# Shaping a minibinder against a DUF1874 domain-containing protein

A leucine in a helix stands out from the strands and loops that make up the rest of this site. It belongs to the target, a bacterial DUF1874 domain-containing protein, which is paired here with a 69-residue minibinder.

Target sequence: MTIYISNAFSLSMVPERAIIRTRPVNLPAIARKLGNPVSIVGHADTAAVFSAILGIPIANNRVSISLIPTDTLYVGQLTGGRLPEGATSLPEGFEIRWILVTIEEGK

Starting binder: SFWFDKYLFVVEVRDGIKILSVYDKNGLLKRFEGDLEEYPYDEDNAEFEYIKFDGKIDVYVNGRYIVRL

This is the structural model for those sequences.
């Protein structure tokens, strides 16, 4: 069982046949209780912003993953535009929506 | 609004009507309207279910079919 934190969800992360369940989550409220989540955030400025908001270290770690049913994925989806280069905090006018993603194998 | 893979889902509420719009890279794919009480989406509690098979995805919100992508 692995807990992932990412800045995007891609269909390449799931099997050809899958049931994908998503719901909103207050990730900042629970982030310190996750133990050692694995970052797959692929940009340094995004990783820095996530670290500041979640209060835990989120590494810049661009890797491809394949989810299995015992895994959990949290996704932070930035809105409001493109982060300024070198950003380390969420600028005014930007928001992040936090989403919990789990999967089941399909038939 | 939120992203699912390359798809953007936009939810609006206007005059008691919930409007769900789904976009891809080419623009608006689908638009749906329903009464707030009939549309099962609650931003804080909605569970989206995406059933992927045979190159298509059926989307459900709280057990109610919404769209095929």
């Amino acid at each position: 069982m692995t807990i992932y934190i990412s800045n995007a969800f891609s269909l390449s992360m799931v099997p050809e046949r899958a049931i994908i369940r998503t719901r909103p989550v207050n990730l900042p409220a629970i982030a310190r209780k996750l133990g050692n989540p694995v970052s797959i955030v692929g940009h340094a400025d995004t990783a820095a912003v996530f670290s500041a908001i979640l209060g835990i270290p989120i590494a810049n770690n661009r890797v491809s993953i394949s989810l299995i049913p015992t895994d959990t994925l949290y996704v932070g989806q930035l809105t409001g535009g493109r982060l300024p280069e070198g950003a380390t905090s969420l600028p005014e006018g930007f928001e992040i929506r936090w989403i919990l993603v789990t999967i089941e194998e399909g038939k | 609004s939120f992203w699912f893979d390359k798809y953007l889902f936009v939810v609006e509420v206007r005059d008691g009507i919930k409007i769900l719009s789904v976009y891809d890279k080419n623009g608006l794919l689908k638009r749906f309207e329903g009464d707030l009480e009939e549309y099962p989406y609650d931003e804080d509690n909605a569970e989206f279910e995406y059933i992927k098979f045979d190159g298509k995805i059926d989307v459900y919100v709280n057990g109610r079919y919404i769209v095929r992508l």

Every structure and every shift in binding described here comes from computation, not experiment.

At the start, the binder's fifth strand pairs its backbone with target Ala18, Ile20 and Thr22, while binder Phe4, Asp5 and Ile57 gather around that leucine, target Leu11. All changes are in the binder, and each variant is compared with its parent, the best design so far.

## Phe2→Lys + Glu49→Asp

Is this variant predicted to bind more strongly or more weakly than the parent? Much more weakly, so the parent stays. Position 2 only grazes the target with either side chain. Asp49 keeps the salt bridge to target Arg21 but packs against that arginine instead of target Ile19. Shorter reach or the missing aromatic ring may matter, but the two effects cannot be separated.

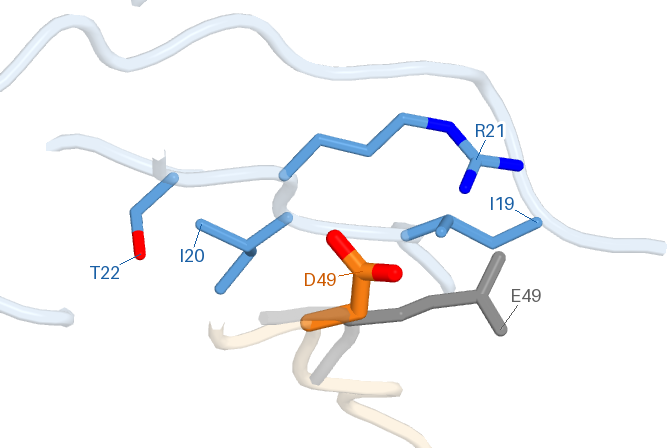
Glu49→Asp, with the old side chain gray, the new one orange, and target Ile19, Ile20, Arg21 and Thr22 blue. Only one of the repeated predictions is pictured each time, with dashes for its possible hydrogen bonds; the description keeps to bonds found in a majority of the models.

## Trp3→Arg

Should Trp3→Arg go into affinity maturation? It is optional; predicted binding seems unaffected, and the parent keeps Trp3. Both residues hydrogen-bond to target Gln77 through the backbone, which needs no particular side chain.

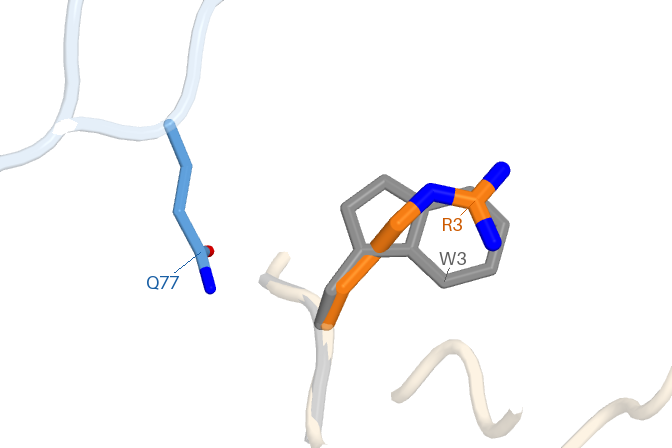
Trp3→Arg beside target Gln77.

## Ala46→Glu + Lys52→Arg

Would ordering this pair give a better binder? Yes, a better one is predicted, and it becomes the parent. Lys52 hydrogen-bonds to the backbone of target Leu11 and Pro15; Arg52 keeps both bonds and adds target Val14. Its broad guanidinium group can serve several carbonyls at once, a plausible source of the gain, though Glu46 arrives with it. Position 46 stays on the fringe, while neighbouring Glu47 trades packing on target Arg23 for a salt bridge with target Arg21.

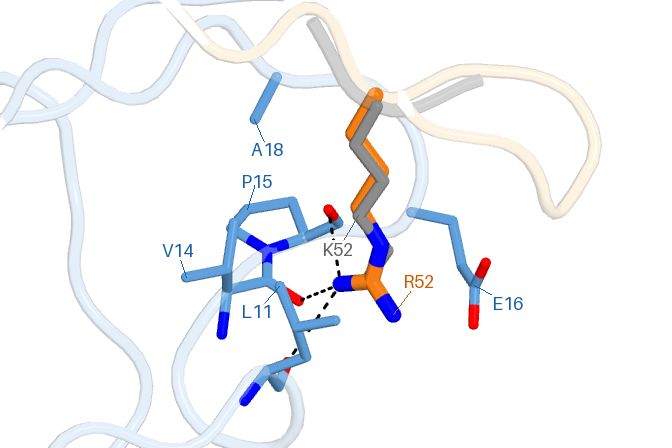
Lys52→Arg among target Leu11, Val14, Pro15, Glu16 and Ala18.

## Glu47→Tyr + Phe48→Glu

Is this variant a stronger or weaker binder? Far weaker, by prediction. Glu47's salt bridge to target Arg21 and Phe48's backbone bond to target Thr22 both vanish, and the binder docks differently. Glutamate favors strands less than phenylalanine does, which could unsettle the pairing.

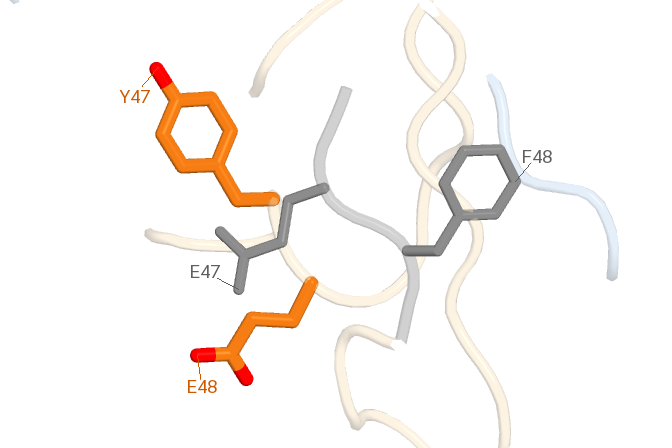
Glu47→Tyr + Phe48→Glu, with parent and variant superimposed.

## Glu46→Leu + Arg52→Ala

Do these changes belong in affinity maturation? No; they seem to undermine predicted binding severely. The binder cannot be placed reliably, so its new contacts are unknown. Alanine cannot make Arg52's side-chain bonds to the target backbone, a likelier cause than the change at peripheral position 46.

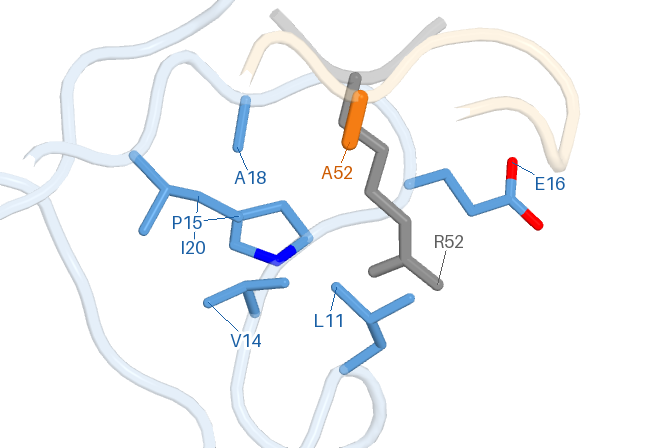
Arg52→Ala with target Leu11, Val14, Pro15 and Glu16.

## Tyr50→Met + Arg52→Lys

Would ordering this variant improve on the parent? No, it is expected to bind much worse. Met50 still pairs with and rests against target Ile20, but loses tyrosine's packing and hydrogen bond at target Thr22. Lys52 no longer bonds to the backbone of target Pro15, and binder Phe4 loses touch with target Ile20 and Thr22. Both replacements may leave the site less well filled.

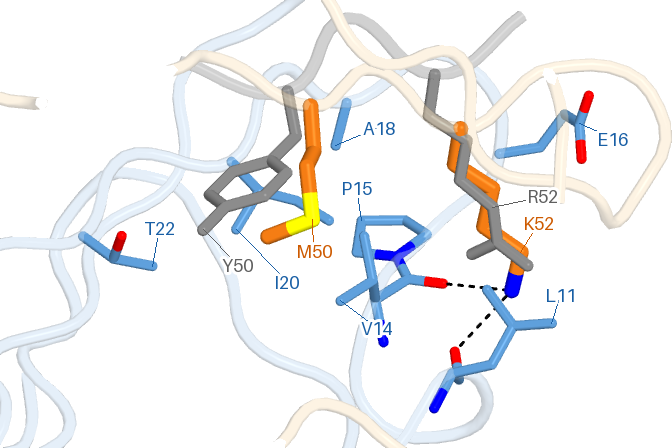
Tyr50→Met + Arg52→Lys with target Leu11, Val14, Pro15, Ile20 and Thr22.

## Phe48→Leu + Ile51→Gln

Does this pair strengthen or weaken binding? It greatly weakens modelled binding. The binder shifts, losing the backbone bonds from position 48 to target Thr22 and from Asp5 to target Phe9. Ile51 only brushes target Ala18, and Gln51 makes no lasting contact. The original side chains may help mainly by holding their strand in shape.

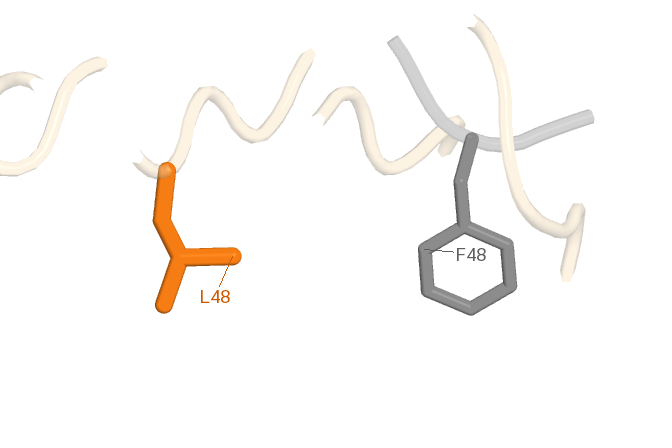
Phe48→Leu, with parent and variant superimposed.

## Trp3→Gln

Should Trp3→Gln be taken into affinity maturation? No; it seems to reduce predicted binding. The backbone bond to target Gln77 survives, but target Thr22 loses its packing with binder Phe4 and its hydrogen bond with binder Tyr50. Tryptophan may help position other binder residues.

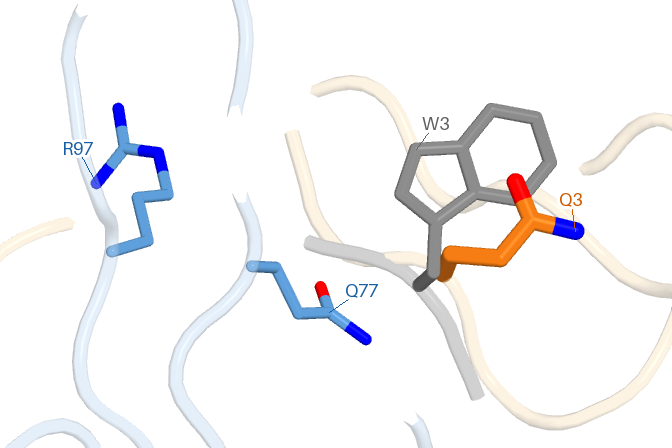
Trp3→Gln near target Gln77 and Arg97.

## Phe48→Asp + Glu49→Asp

Would an order for this pair deliver a better binder? No, the prediction is a far worse one. The binder sits differently, without position 48's backbone bond to target Thr22 or position 49's contacts with target Ile19 and Arg21. Aspartate is a poor strand former, so two in succession may disrupt the pairing edge.

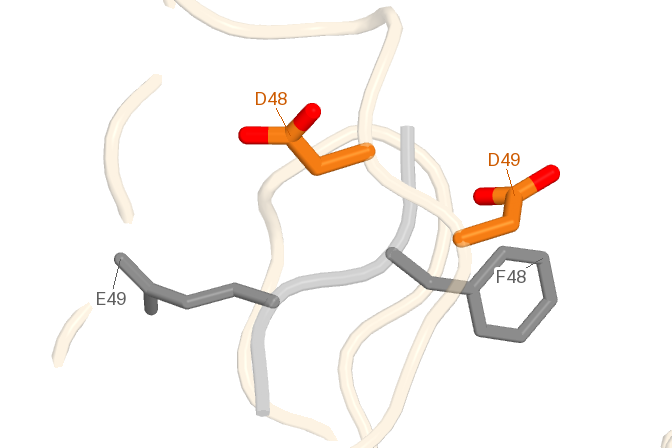
Phe48→Asp + Glu49→Asp, with parent and variant superimposed.

## Tyr50→Lys + Phe53→Lys

Is this variant stronger or weaker than the parent? Its computed binding is much weaker. Tyr50's hold on target Ile20 and Thr22 is gone, as is Phe53's glancing contact with target Glu16. The binder takes another position, where neither lysine engages steadily. Added positive charge may be a poor match for this arginine-rich site.

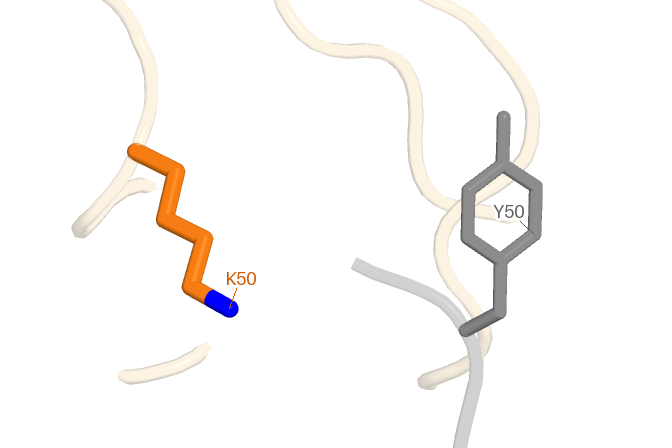
Tyr50→Lys, with parent and variant superimposed.

## Phe2→Glu + Tyr50→Gln

Should affinity maturation include this pair? No; predicted binding falls sharply. In the parent, Phe2 lies against target Ile99 and Tyr50 against target Ile20 and Thr22. Polar replacements probably cover those surfaces poorly, but there is no dependable model of this complex to confirm it.

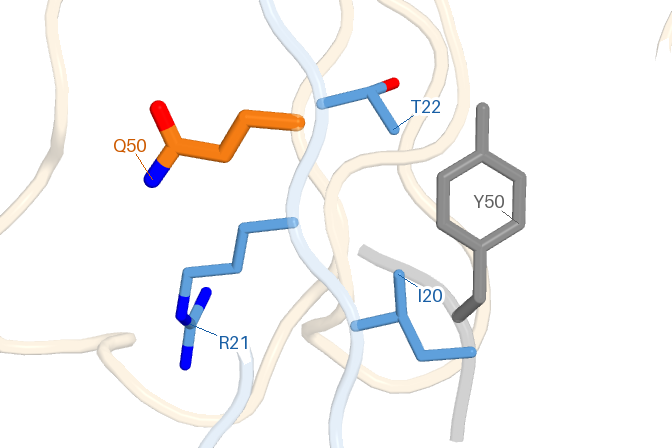
Tyr50→Gln, overlaid on the parent beside target Ile20, Arg21 and Thr22.

## Phe4→Leu + Glu46→Asp

Would ordering these changes buy better binding? No, much worse binding is predicted, with no trustworthy placement of the binder. In the parent, Phe4 spans target Phe9, Leu11, Ile20 and Thr22, whereas Glu46 hardly reaches the target. Leucine may be too small for that patch, although it is never tested alone.

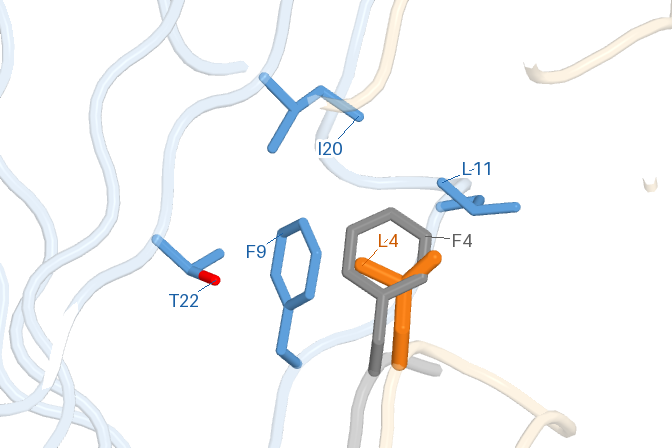
Phe4→Leu with target Phe9, Leu11, Ile20 and Thr22.

## Glu49→Asp + Asp54→Glu

Does this variant bind more strongly or more weakly? More weakly, by prediction. Asp49 again keeps the salt bridge to target Arg21 and gives up target Ile19, while Glu54 gains only faint contact with target Glu16 and Arg17. The lost packing may contribute, but either change could be responsible.

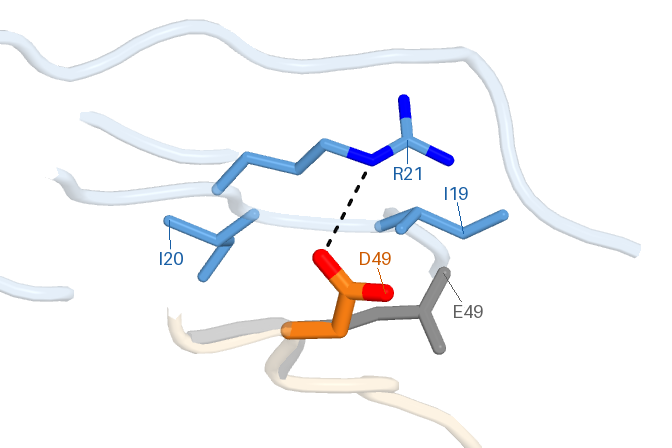
Glu49→Asp beside target Ile19, Ile20 and Arg21.

## Trp3→Arg on the current parent

Should Trp3→Arg enter affinity maturation in this background? No; it now seems to hurt predicted binding. The backbone bond to target Gln77 persists, so the contacts offer no explanation. A change that is neutral in one parent need not be neutral in another.

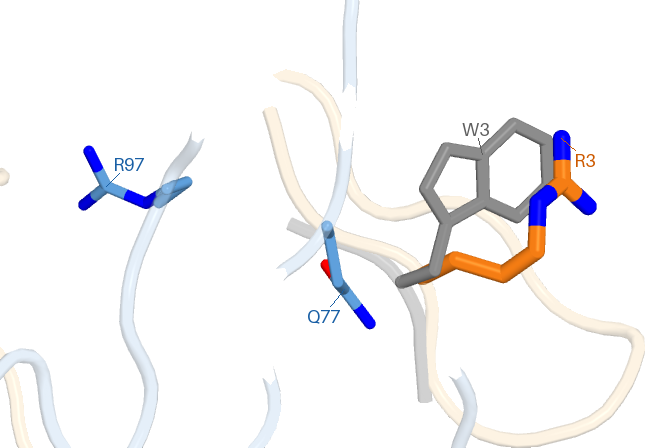
Trp3→Arg near target Gln77 and Arg97.

## Phe2→Tyr + Phe53→Tyr

Would ordering two tyrosines give a better binder? No, a worse one is expected. Tyr2 loses phenylalanine's packing on target Ile99, and Tyr53 remains marginal. Binder Asp54 gains a salt bridge to target Arg17, but binder Glu47 loses its bridge to target Arg21, and binder Asp5 its backbone bond to target Phe9. The losses apparently outweigh the gain.

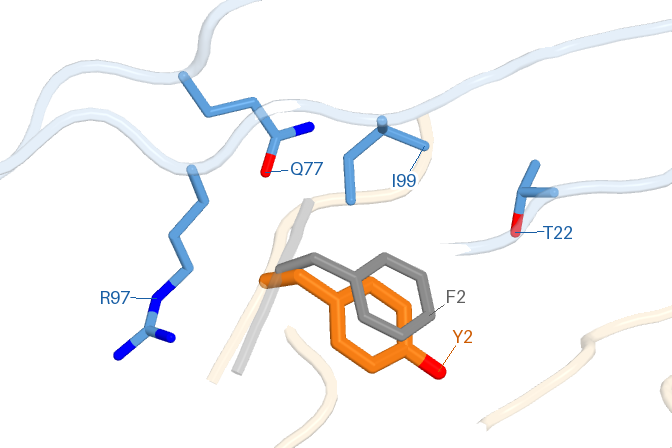
Phe2→Tyr with target Thr22, Gln77, Arg97 and Ile99.

## Glu46→Ala + Val67→Phe

Is this variant a stronger or weaker binder? Stronger, by prediction, and it becomes the parent. Restored Ala46 skims the target as Glu46 does, and position 67 makes no steady contact either way. Binder Asp54 gains a salt bridge to target Arg17, binder Glu47 moves from target Arg21 to Arg23, and binder Phe2 and Phe4 lose some packing. Similar shifts accompany the preceding, weaker variant, so they do not explain the gain. Phe67 might act through the binder's own fold.

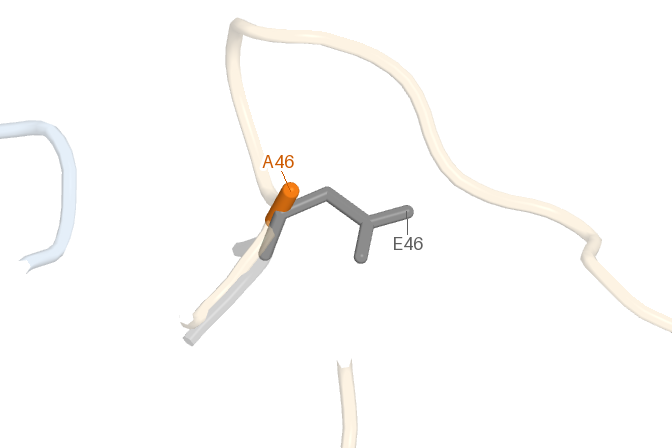
The binder's Glu46→Ala change in close-up.

## Lys18→Leu

Should Lys18→Leu go into affinity maturation? Yes; it seems to boost predicted binding and is carried forward. Neither residue, on the binder's third strand, touches the target steadily, and the only interface difference is a lost backbone bond from binder Ser1 to target Arg97. The contacts leave the gain unexplained; leucine may stabilize the binder's sheet.

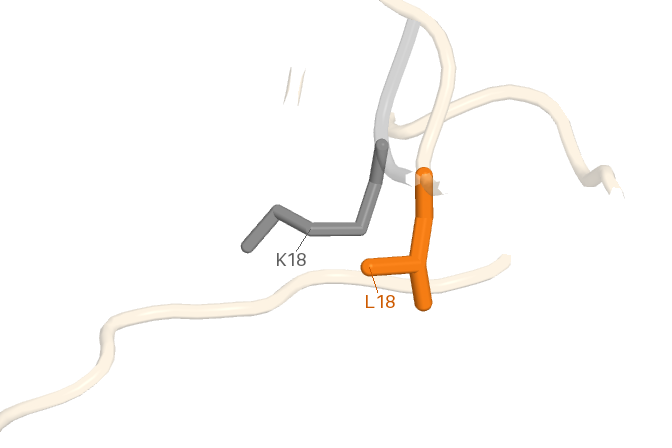
The binder's Lys18→Leu change in close-up.

## Asp5→Trp

Would ordering Asp5→Trp improve the binder? No, it is predicted to bind worse. Tryptophan still packs against target Ser10 and Leu11, but aspartate's hydrogen bonds to target Phe9, Ser10 and Leu11 disappear, and binder Ile57 leaves target Leu11. This loop position appears to need a small hydrogen-bond acceptor more than bulk.

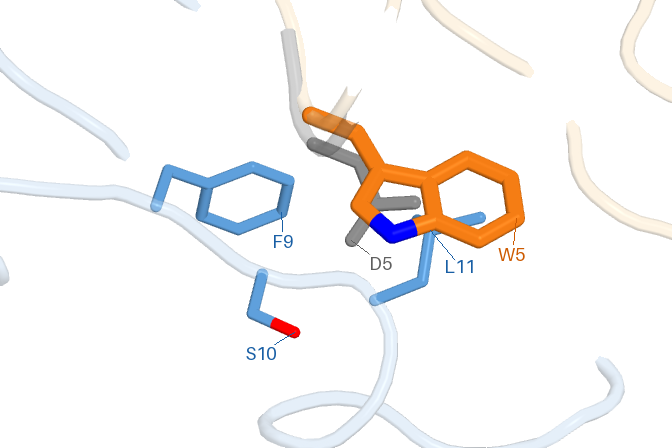
Asp5→Trp beside target Phe9, Ser10 and Leu11.

## Phe48→Trp + Glu49→Asp

Is this variant stronger or weaker? Neither; predicted binding is about on par, and the parent stays. Trp48 preserves the backbone bond to target Thr22, suggesting that another aromatic can support the strand. Asp49 keeps its bridge to target Arg21 and loses target Ile19, so that loss is either tolerable or offset by tryptophan.

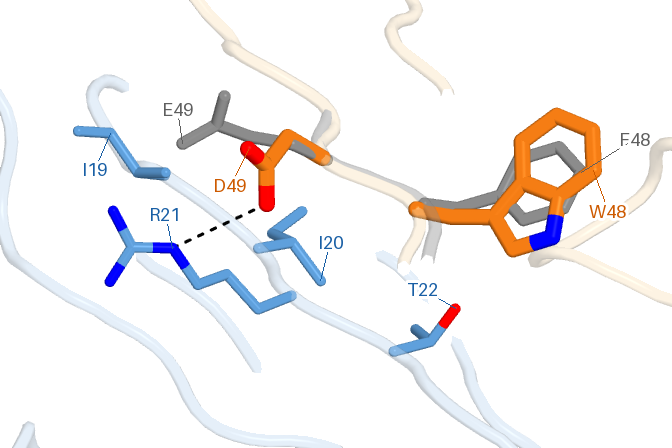
Phe48→Trp + Glu49→Asp along target Ile19, Ile20, Arg21 and Thr22.

## What this target wants

The best design carries Lys18→Leu + Lys52→Arg + Val67→Phe. It is predicted to bind far better than the start, with a confidently modelled interface.

Final binder: SFWFDKYLFVVEVRDGILILSVYDKNGLLKRFEGDLEEYPYDEDNAEFEYIRFDGKIDVYVNGRYIFRL

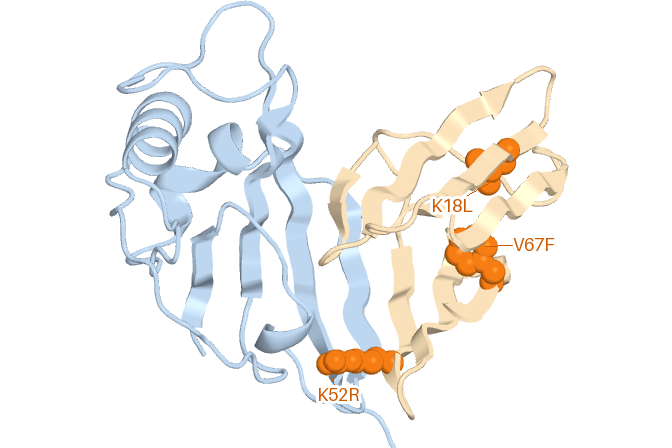
The final complex, with the target pale blue, the binder pale orange and side chains that differ from the start as orange spheres.

The predictions favor a binder strand paired with target Ala18, Ile20 and Thr22. Along that strand they favor an aromatic at 48, an acid at 49 facing target Arg21, tyrosine at 50 over target Ile20, and arginine at 52 bonding to the backbone of target Leu11, Val14 and Pro15. Around target Leu11, they favor binder Phe4 for hydrophobic cover and Asp5 for hydrogen bonds, with Trp3 retained beside them. Away from the interface, binder Leu18 helps and Phe67 may.

They disfavor acidic or aliphatic replacements for binder Phe48, removal of the rings at 4 and 50, a shorter side chain at 52, and tryptophan at 5. Only positions 3, 5 and 18 are changed alone, so the other preferences are inferred from pairs.